# Side-chain swaps in a minibinder against a fungal translationally-controlled tumor protein homolog

The target is a fungal homolog of translationally-controlled tumor protein.

Target sequence: MLLYKDVISGDELISDAYSLKEVDDVVYEVNCDMVQIKPGEVDIGANPSAEENEEVLEDGVETVNNVVYSFRLVPTSYTKKDYQLYLKGYMKKLREYLQVHSPDRVEAFEKGVTAFVKKILANFKDYDFYVGESMNPDGMVVLLNYREDGVTPYMIFFKDGLKEEKL

Starting binder: SIREGTERVLERVEELVEKGALPAGLLVNIVLRAGFYPEDEDQRRFLEIAKAALEKLAEDPEQGPEVKKQAREVIEEIEKAEKQ

Structure prediction before any mutation:
Amino acid sequence: MLLYKDVISGDELISDAYSLKEVDDVVYEVNCDMVQIKPGEVDIGANPSAEENEEVLEDGVETVNNVVYSFRLVPTSYTKKDYQLYLKGYMKKLREYLQVHSPDRVEAFEKGVTAFVKKILANFKDYDFYVGESMNPDGMVVLLNYREDGVTPYMIFFKDGLKEEKL
Amino acid sequence: SIREGTERVLERVEELVEKGALPAGLLVNIVLRAGFYPEDEDQRRFLEIAKAALEKLAEDPEQGPEVKKQAREVIEEIEKAEKQ
């Protein structure tokens, strides 16, 4: 099993137990499932919508994203200004890492992230934000959005910010 | 302290707060994780810095109402801990 860790924080972010789809030589996308965590009761939400995660229908029953739960990702919030400021610092720190460990990736990383961020900022309200378990402010911010079907959540990881660990 | 990893994050957080570069939701979560132990000199220093930043956040019209509510709640917890 390959475990993917944040090169900056060391946090465990994703693994190959999930299908990683590489997009534009800059990110991995991972489809998620919404699952219920409860003490012995089952509530099958009648609505397959993205909003099931926000409702607690019975005592102790929660609907959670399987990737978020499995890797203990922490939800956070960003204004557009805060995200742009974060990304400036993140690109600088990750460029410094890549200069040492994968210098041939630096140009592609910067170009890919720049193009990707234009898309994020144009649709900023569509994204939710997560950080790794340590909440390291310099670490990768993992993005959540929904596929065009409106019901399939997916998470987005910066490819060059991940380090593989064989288990 | 078993908070060794959290302490390294707190030092970086202090830097980012001083630069105005830390997202509000992350600050709230970091303070809650760190806990409220003002007897520890390093944590007392961090809580003073965090409280000042949370006060600005609570009055920032660009921040959402839920984040501002969380900021006020965390400020109250810091103040309770200062008084024991």

Nothing here is measured: every structure and every effect on binding is a computed prediction.

## R12K+E62Q

Binder R12, in the first helix, lies against target P137 and forms a salt bridge with target D138, close to the like charge of target K93. Binder E62, in a loop, grazes target T79 and K81. From what the model says, R12K+E62Q likely diminishes binding greatly. No reliable bound arrangement emerges, and neither swap can be blamed alone. The starting design stays.

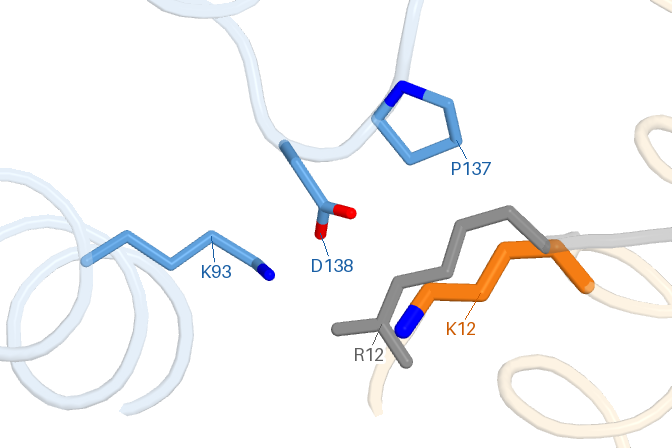
R12K beside target K93, P137 and D138, with the old side chain gray, the new one orange and target residues blue. In every panel, a dashed line is a polar contact in that particular model; only those that persist from model to model count as bonds in the text.

## R33F

Binder R33, in the second helix, hydrogen-bonds to the backbone of target E133 and rests on target M135. Were the binder to take on R33F, the predicted result would be a large loss of binding. The model cannot place this variant with confidence, and it is dropped. Phenylalanine's side chain cannot donate a hydrogen bond, which may be the cause.

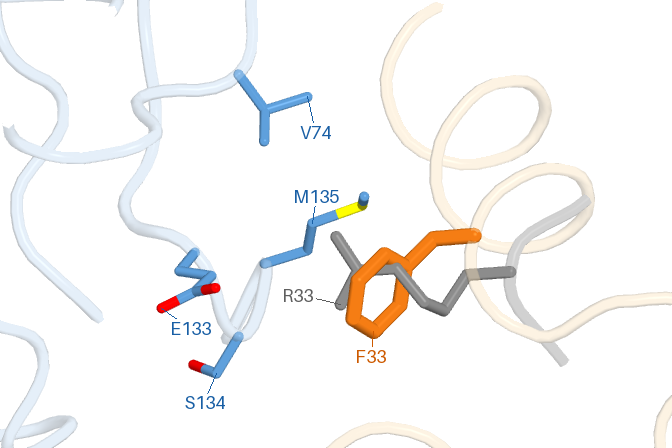
R33F beside target V74, E133, S134 and M135.

## R12L+L26V

This variant replaces R12, the partner of target D138, and second-helix L26, which touches target V131, M135 and P137 and hydrogen-bonds to target T76 through its backbone. If R12L+L26V were made, binding would be expected to be badly compromised. The complex becomes uncertain, and the pair is discarded. Leucine cannot form a salt bridge and valine has less reach, but this variant cannot separate those effects.

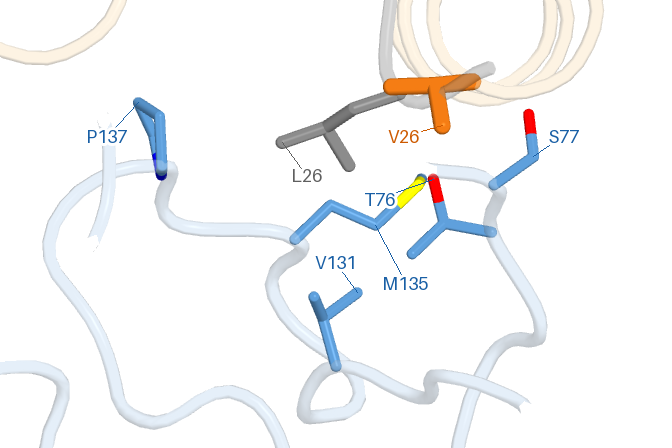
L26V, overlaid on the earlier design's pose, beside target T76, V131, M135 and P137.

## G25Q

Binder G25, in the second helix, only brushes target T76 and S77. There is reason to expect that G25Q makes binding neither stronger nor weaker. Glutamine settles against both residues, while binder L26 loses touch with target V131. The gain and loss may cancel, and glycine stays.

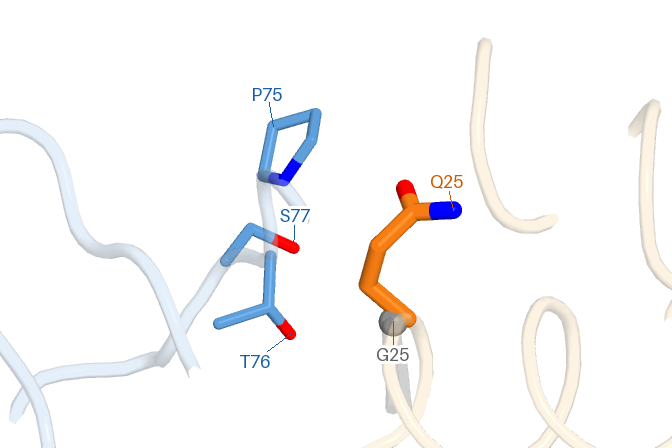
G25Q beside target P75, T76 and S77.

## N29Q+D42N

Binder N29, in the second helix, hydrogen-bonds to the backbone of target P75. Binder D42, in the third, has no lasting target contact. From what the model says, N29Q+D42N likely enhances binding, making this the best design so far.

Q29 gives up that bond and only skims target V74, P75, T76 and M135, while N42 stays clear. Binder G25 gains a backbone hydrogen bond to target T76. A small shift in seating may help, though neither swap can claim the credit.

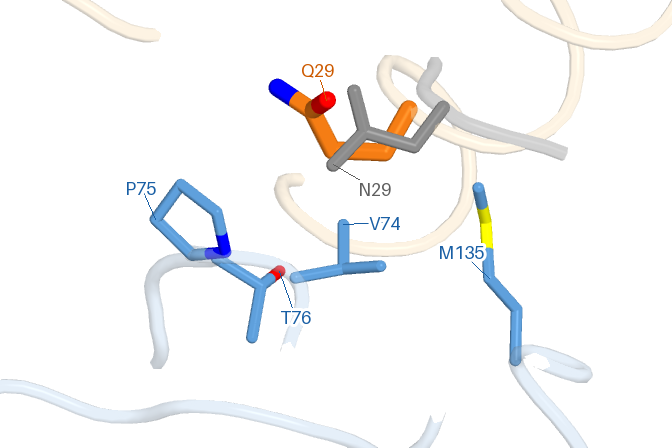
N29Q beside target V74, P75, T76 and M135.

## L22M

Binder L22, in the loop between the first two helices, leans on target P137. Were the binder to take on L22M, the predicted result would be an improvement in binding, so the swap is kept. Methionine retains the contact, binder A21 now meets target L85, and G25 loses its bond to target T76. The flexible, unbranched side chain may let this loop fit more comfortably.

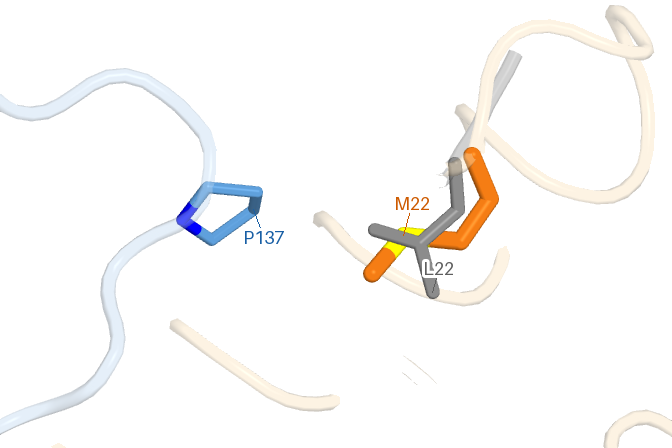
L22M beside target P137.

## L16F

Binder L16, in the first helix, also sits against target P137. If L16F were made, binding would be expected to be severely compromised. Phenylalanine holds no steady contact with the target, and binder A21 parts from target L85. The rigid ring probably fits poorly where leucine nestles, so L16 stays.

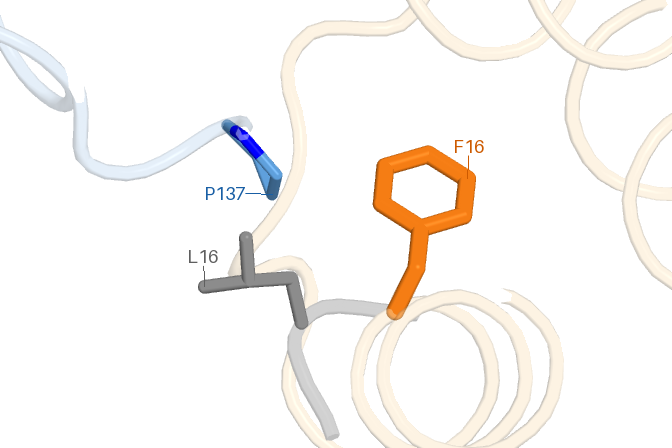
L16F beside target P137.

## Q29F+R33I

Binder Q29 lightly touches target P75 and M135, while R33 bonds to the backbone of target E133 and covers M135. There is reason to expect that Q29F+R33I makes binding much weaker. No trustworthy complex is found, and both swaps are dropped. As with R33F, losing arginine's hydrogen bond is a plausible cause, although F29 may contribute.

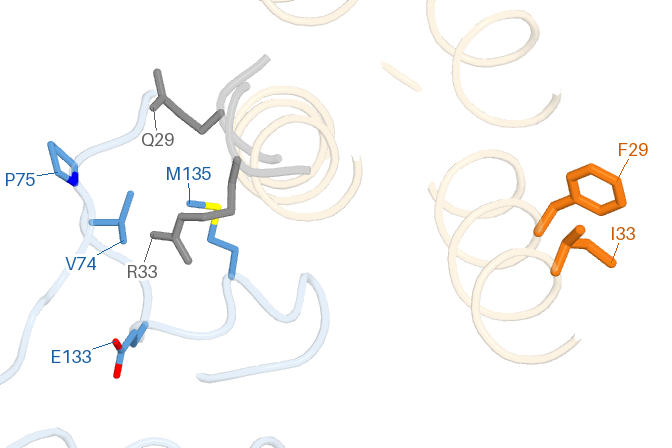
Q29F+R33I, overlaid on the earlier design's pose, beside target V74, P75, E133 and M135.

## V13L+A24L

Binder V13, in the first helix, just reaches target P137, and A24, in the second, makes a backbone hydrogen bond to target D82. From what the model says, V13L+A24L likely diminishes binding sharply. The binder's placement becomes uncertain, and the pair is set aside. Either larger side chain could crowd the interface.

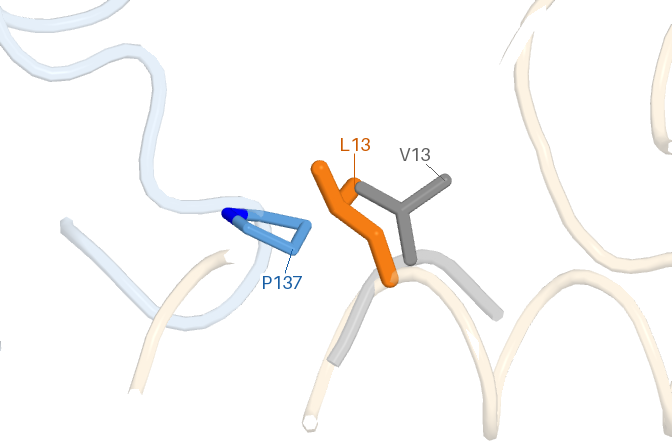
V13L beside target P137.

## I2V+R12E

Binder I2, at the start of the first helix, has no regular target contact, whereas R12 pairs with target D138. Were the binder to take on I2V+R12E, the predicted result would be a major loss of binding, so neither is kept. V2 remains off the interface, but E12 puts a negative charge beside that of target D138. Repulsion is the likeliest explanation, though the swap is not tested alone.

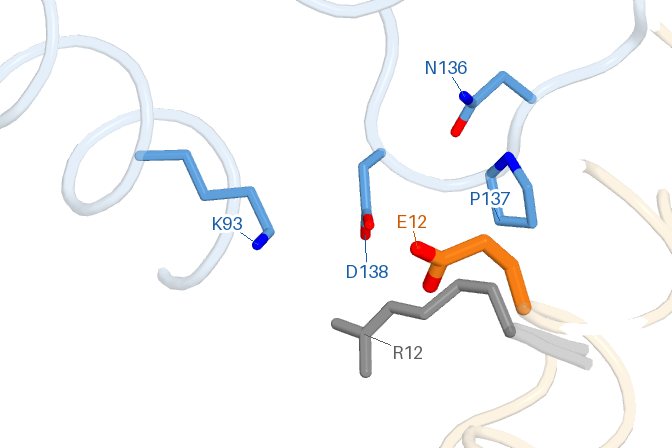
R12E beside target K93, N136, P137 and D138.

## M22V+E62R

Binder M22 rests on target P137, and E62 sits at the fringe of target T79 and K81. If M22V+E62R were made, binding would be expected to suffer heavily. The model finds no dependable placement, and the pair is dropped. Valine may be too short for target P137, or arginine may repel target K81.

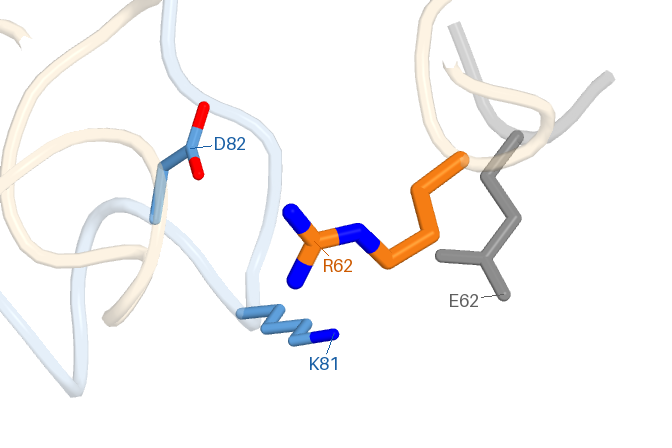
E62R, overlaid on the earlier design's pose, beside target K81 and D82.

## R12A+P23L

Binder R12 contacts target P137 and D138, while loop residue P23 lies against target Y78. There is reason to expect that R12A+P23L makes binding far weaker. With no convincing complex to inspect, the cause is open: alanine offers little surface, and losing proline may loosen the loop. Neither swap is retained.

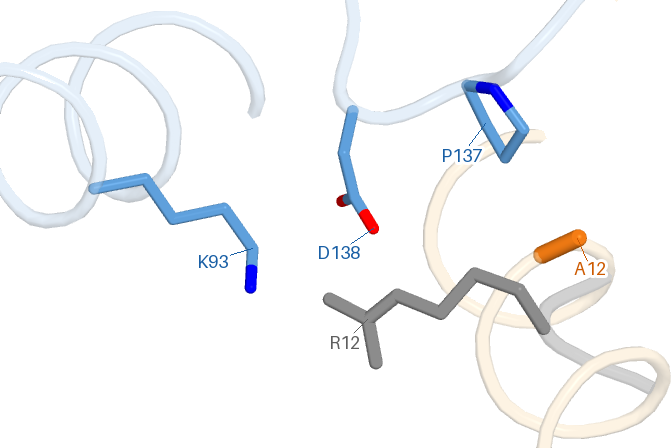
R12A, overlaid on the earlier design's pose, beside target K93, P137 and D138.

## R12L

Here R12, with its salt bridge to target D138 and its nearness to target K93, is replaced alone. From what the model says, R12L likely has little or no effect on binding, and arginine stays.

Leucine still lies against target P137 and D138, and binder G25 regains its bond to target T76. The salt bridge thus appears dispensable, perhaps because losing it also relieves repulsion from target K93. This casts suspicion on L26V in the earlier pair, although the binder has changed since then.

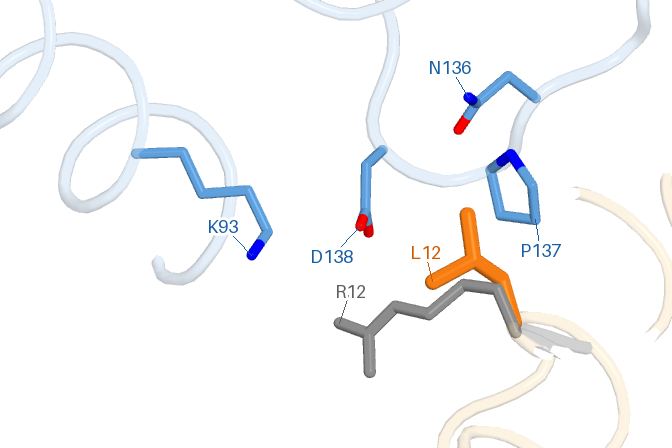
R12L beside target K93, N136, P137 and D138.

## A52P

Binder A52, in the third helix, makes no sustained contact with the target. Were the binder to take on A52P, the predicted result would be improved binding, and the swap joins the best design so far. P52 does not engage the target either, so contacts do not explain the gain. Proline usually disrupts helices, which makes this a poor general recipe.

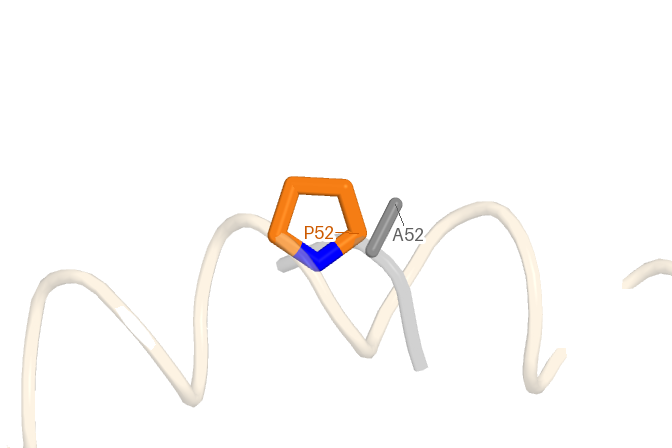
A52P, with no target residue near enough to draw.

## K19E+Q29D

Binder K19, in the first helix, has no stable target contact, and Q29 now lies against target T76. If K19E+Q29D were made, binding would be expected to improve. Both swaps are carried forward.

D29 stays against target T76 and adds a hydrogen bond, while E19 remains out of contact. Binder L26 trades its backbone bond to target T76 for packing, P23 reaches target D82, and E62 forms a salt bridge with target K81. Aspartate is a good acceptor for a threonine hydroxyl, but its share of the gain is not isolated.

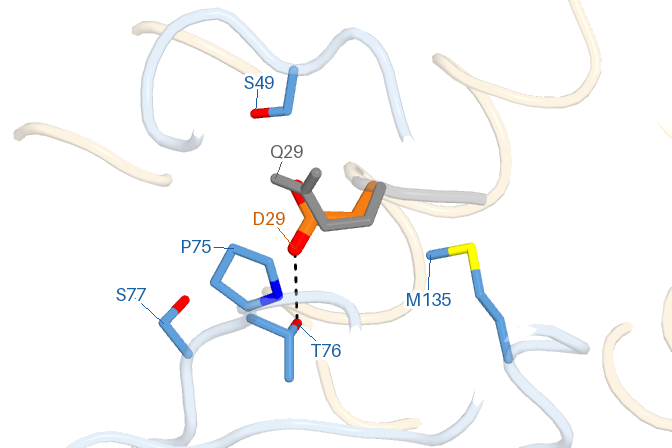
Q29D beside target P75, T76, S77 and M135.

## A24Y

Binder A24 hydrogen-bonds through its backbone to target D82. There is reason to expect that A24Y makes binding weaker, so alanine stays. The bond survives, leaving the loss unexplained by contacts. Together with V13L+A24L, this hints that bulk is unwelcome here.

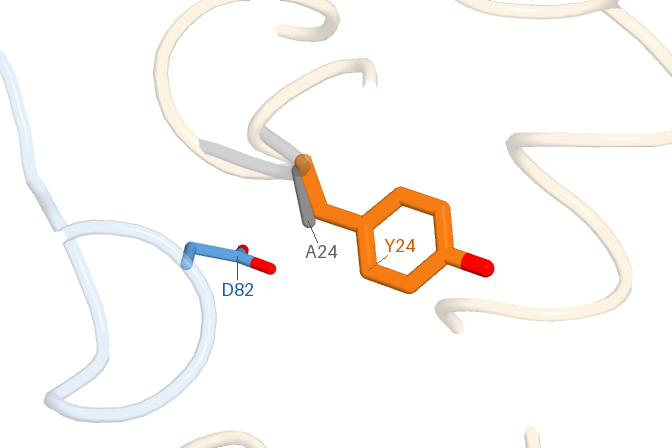
A24Y beside target D82.

## The resulting design

The best design overall is K19E+L22M+N29D+D42N+A52P relative to the start. It is predicted to bind far better, with a confidently modelled interface.

Final binder: SIREGTERVLERVEELVEEGAMPAGLLVDIVLRAGFYPEDENQRRFLEIAKPALEKLAEDPEQGPEVKKQAREVIEEIEKAEKQ

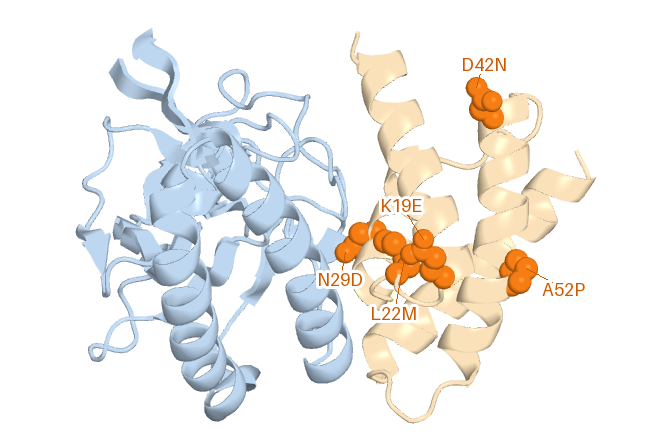
The whole final complex, with the target pale blue, the binder pale orange and side chains changed from the start as orange spheres.

## What this target wants

The predictions favor a close, largely aliphatic fit around the target loop from V131 to D138. Binder V13, L16, M22 and L26 gather around target P137, with V9 on target N136 and I30 on target M135. Methionine is preferred to leucine at binder position 22. Position 12 accepts arginine or leucine, while R33 supplies hydrogen bonds to the backbone of target E133 and S134.

Alongside this patch, the favored design puts binder A21 on target L85, P23 on target Y78 and D82, and a small A24 whose backbone bonds to target D82. Acidic side chains complete the interface, with binder D29 meeting target T76 and E62 meeting target K81.

The predictions argue against the aromatic swaps tried at binder positions 16, 24 and 33. On the less direct evidence of paired swaps, they also discourage a negative charge at 12, shortening the side chains at 22 and 26, and giving up the acid at 62.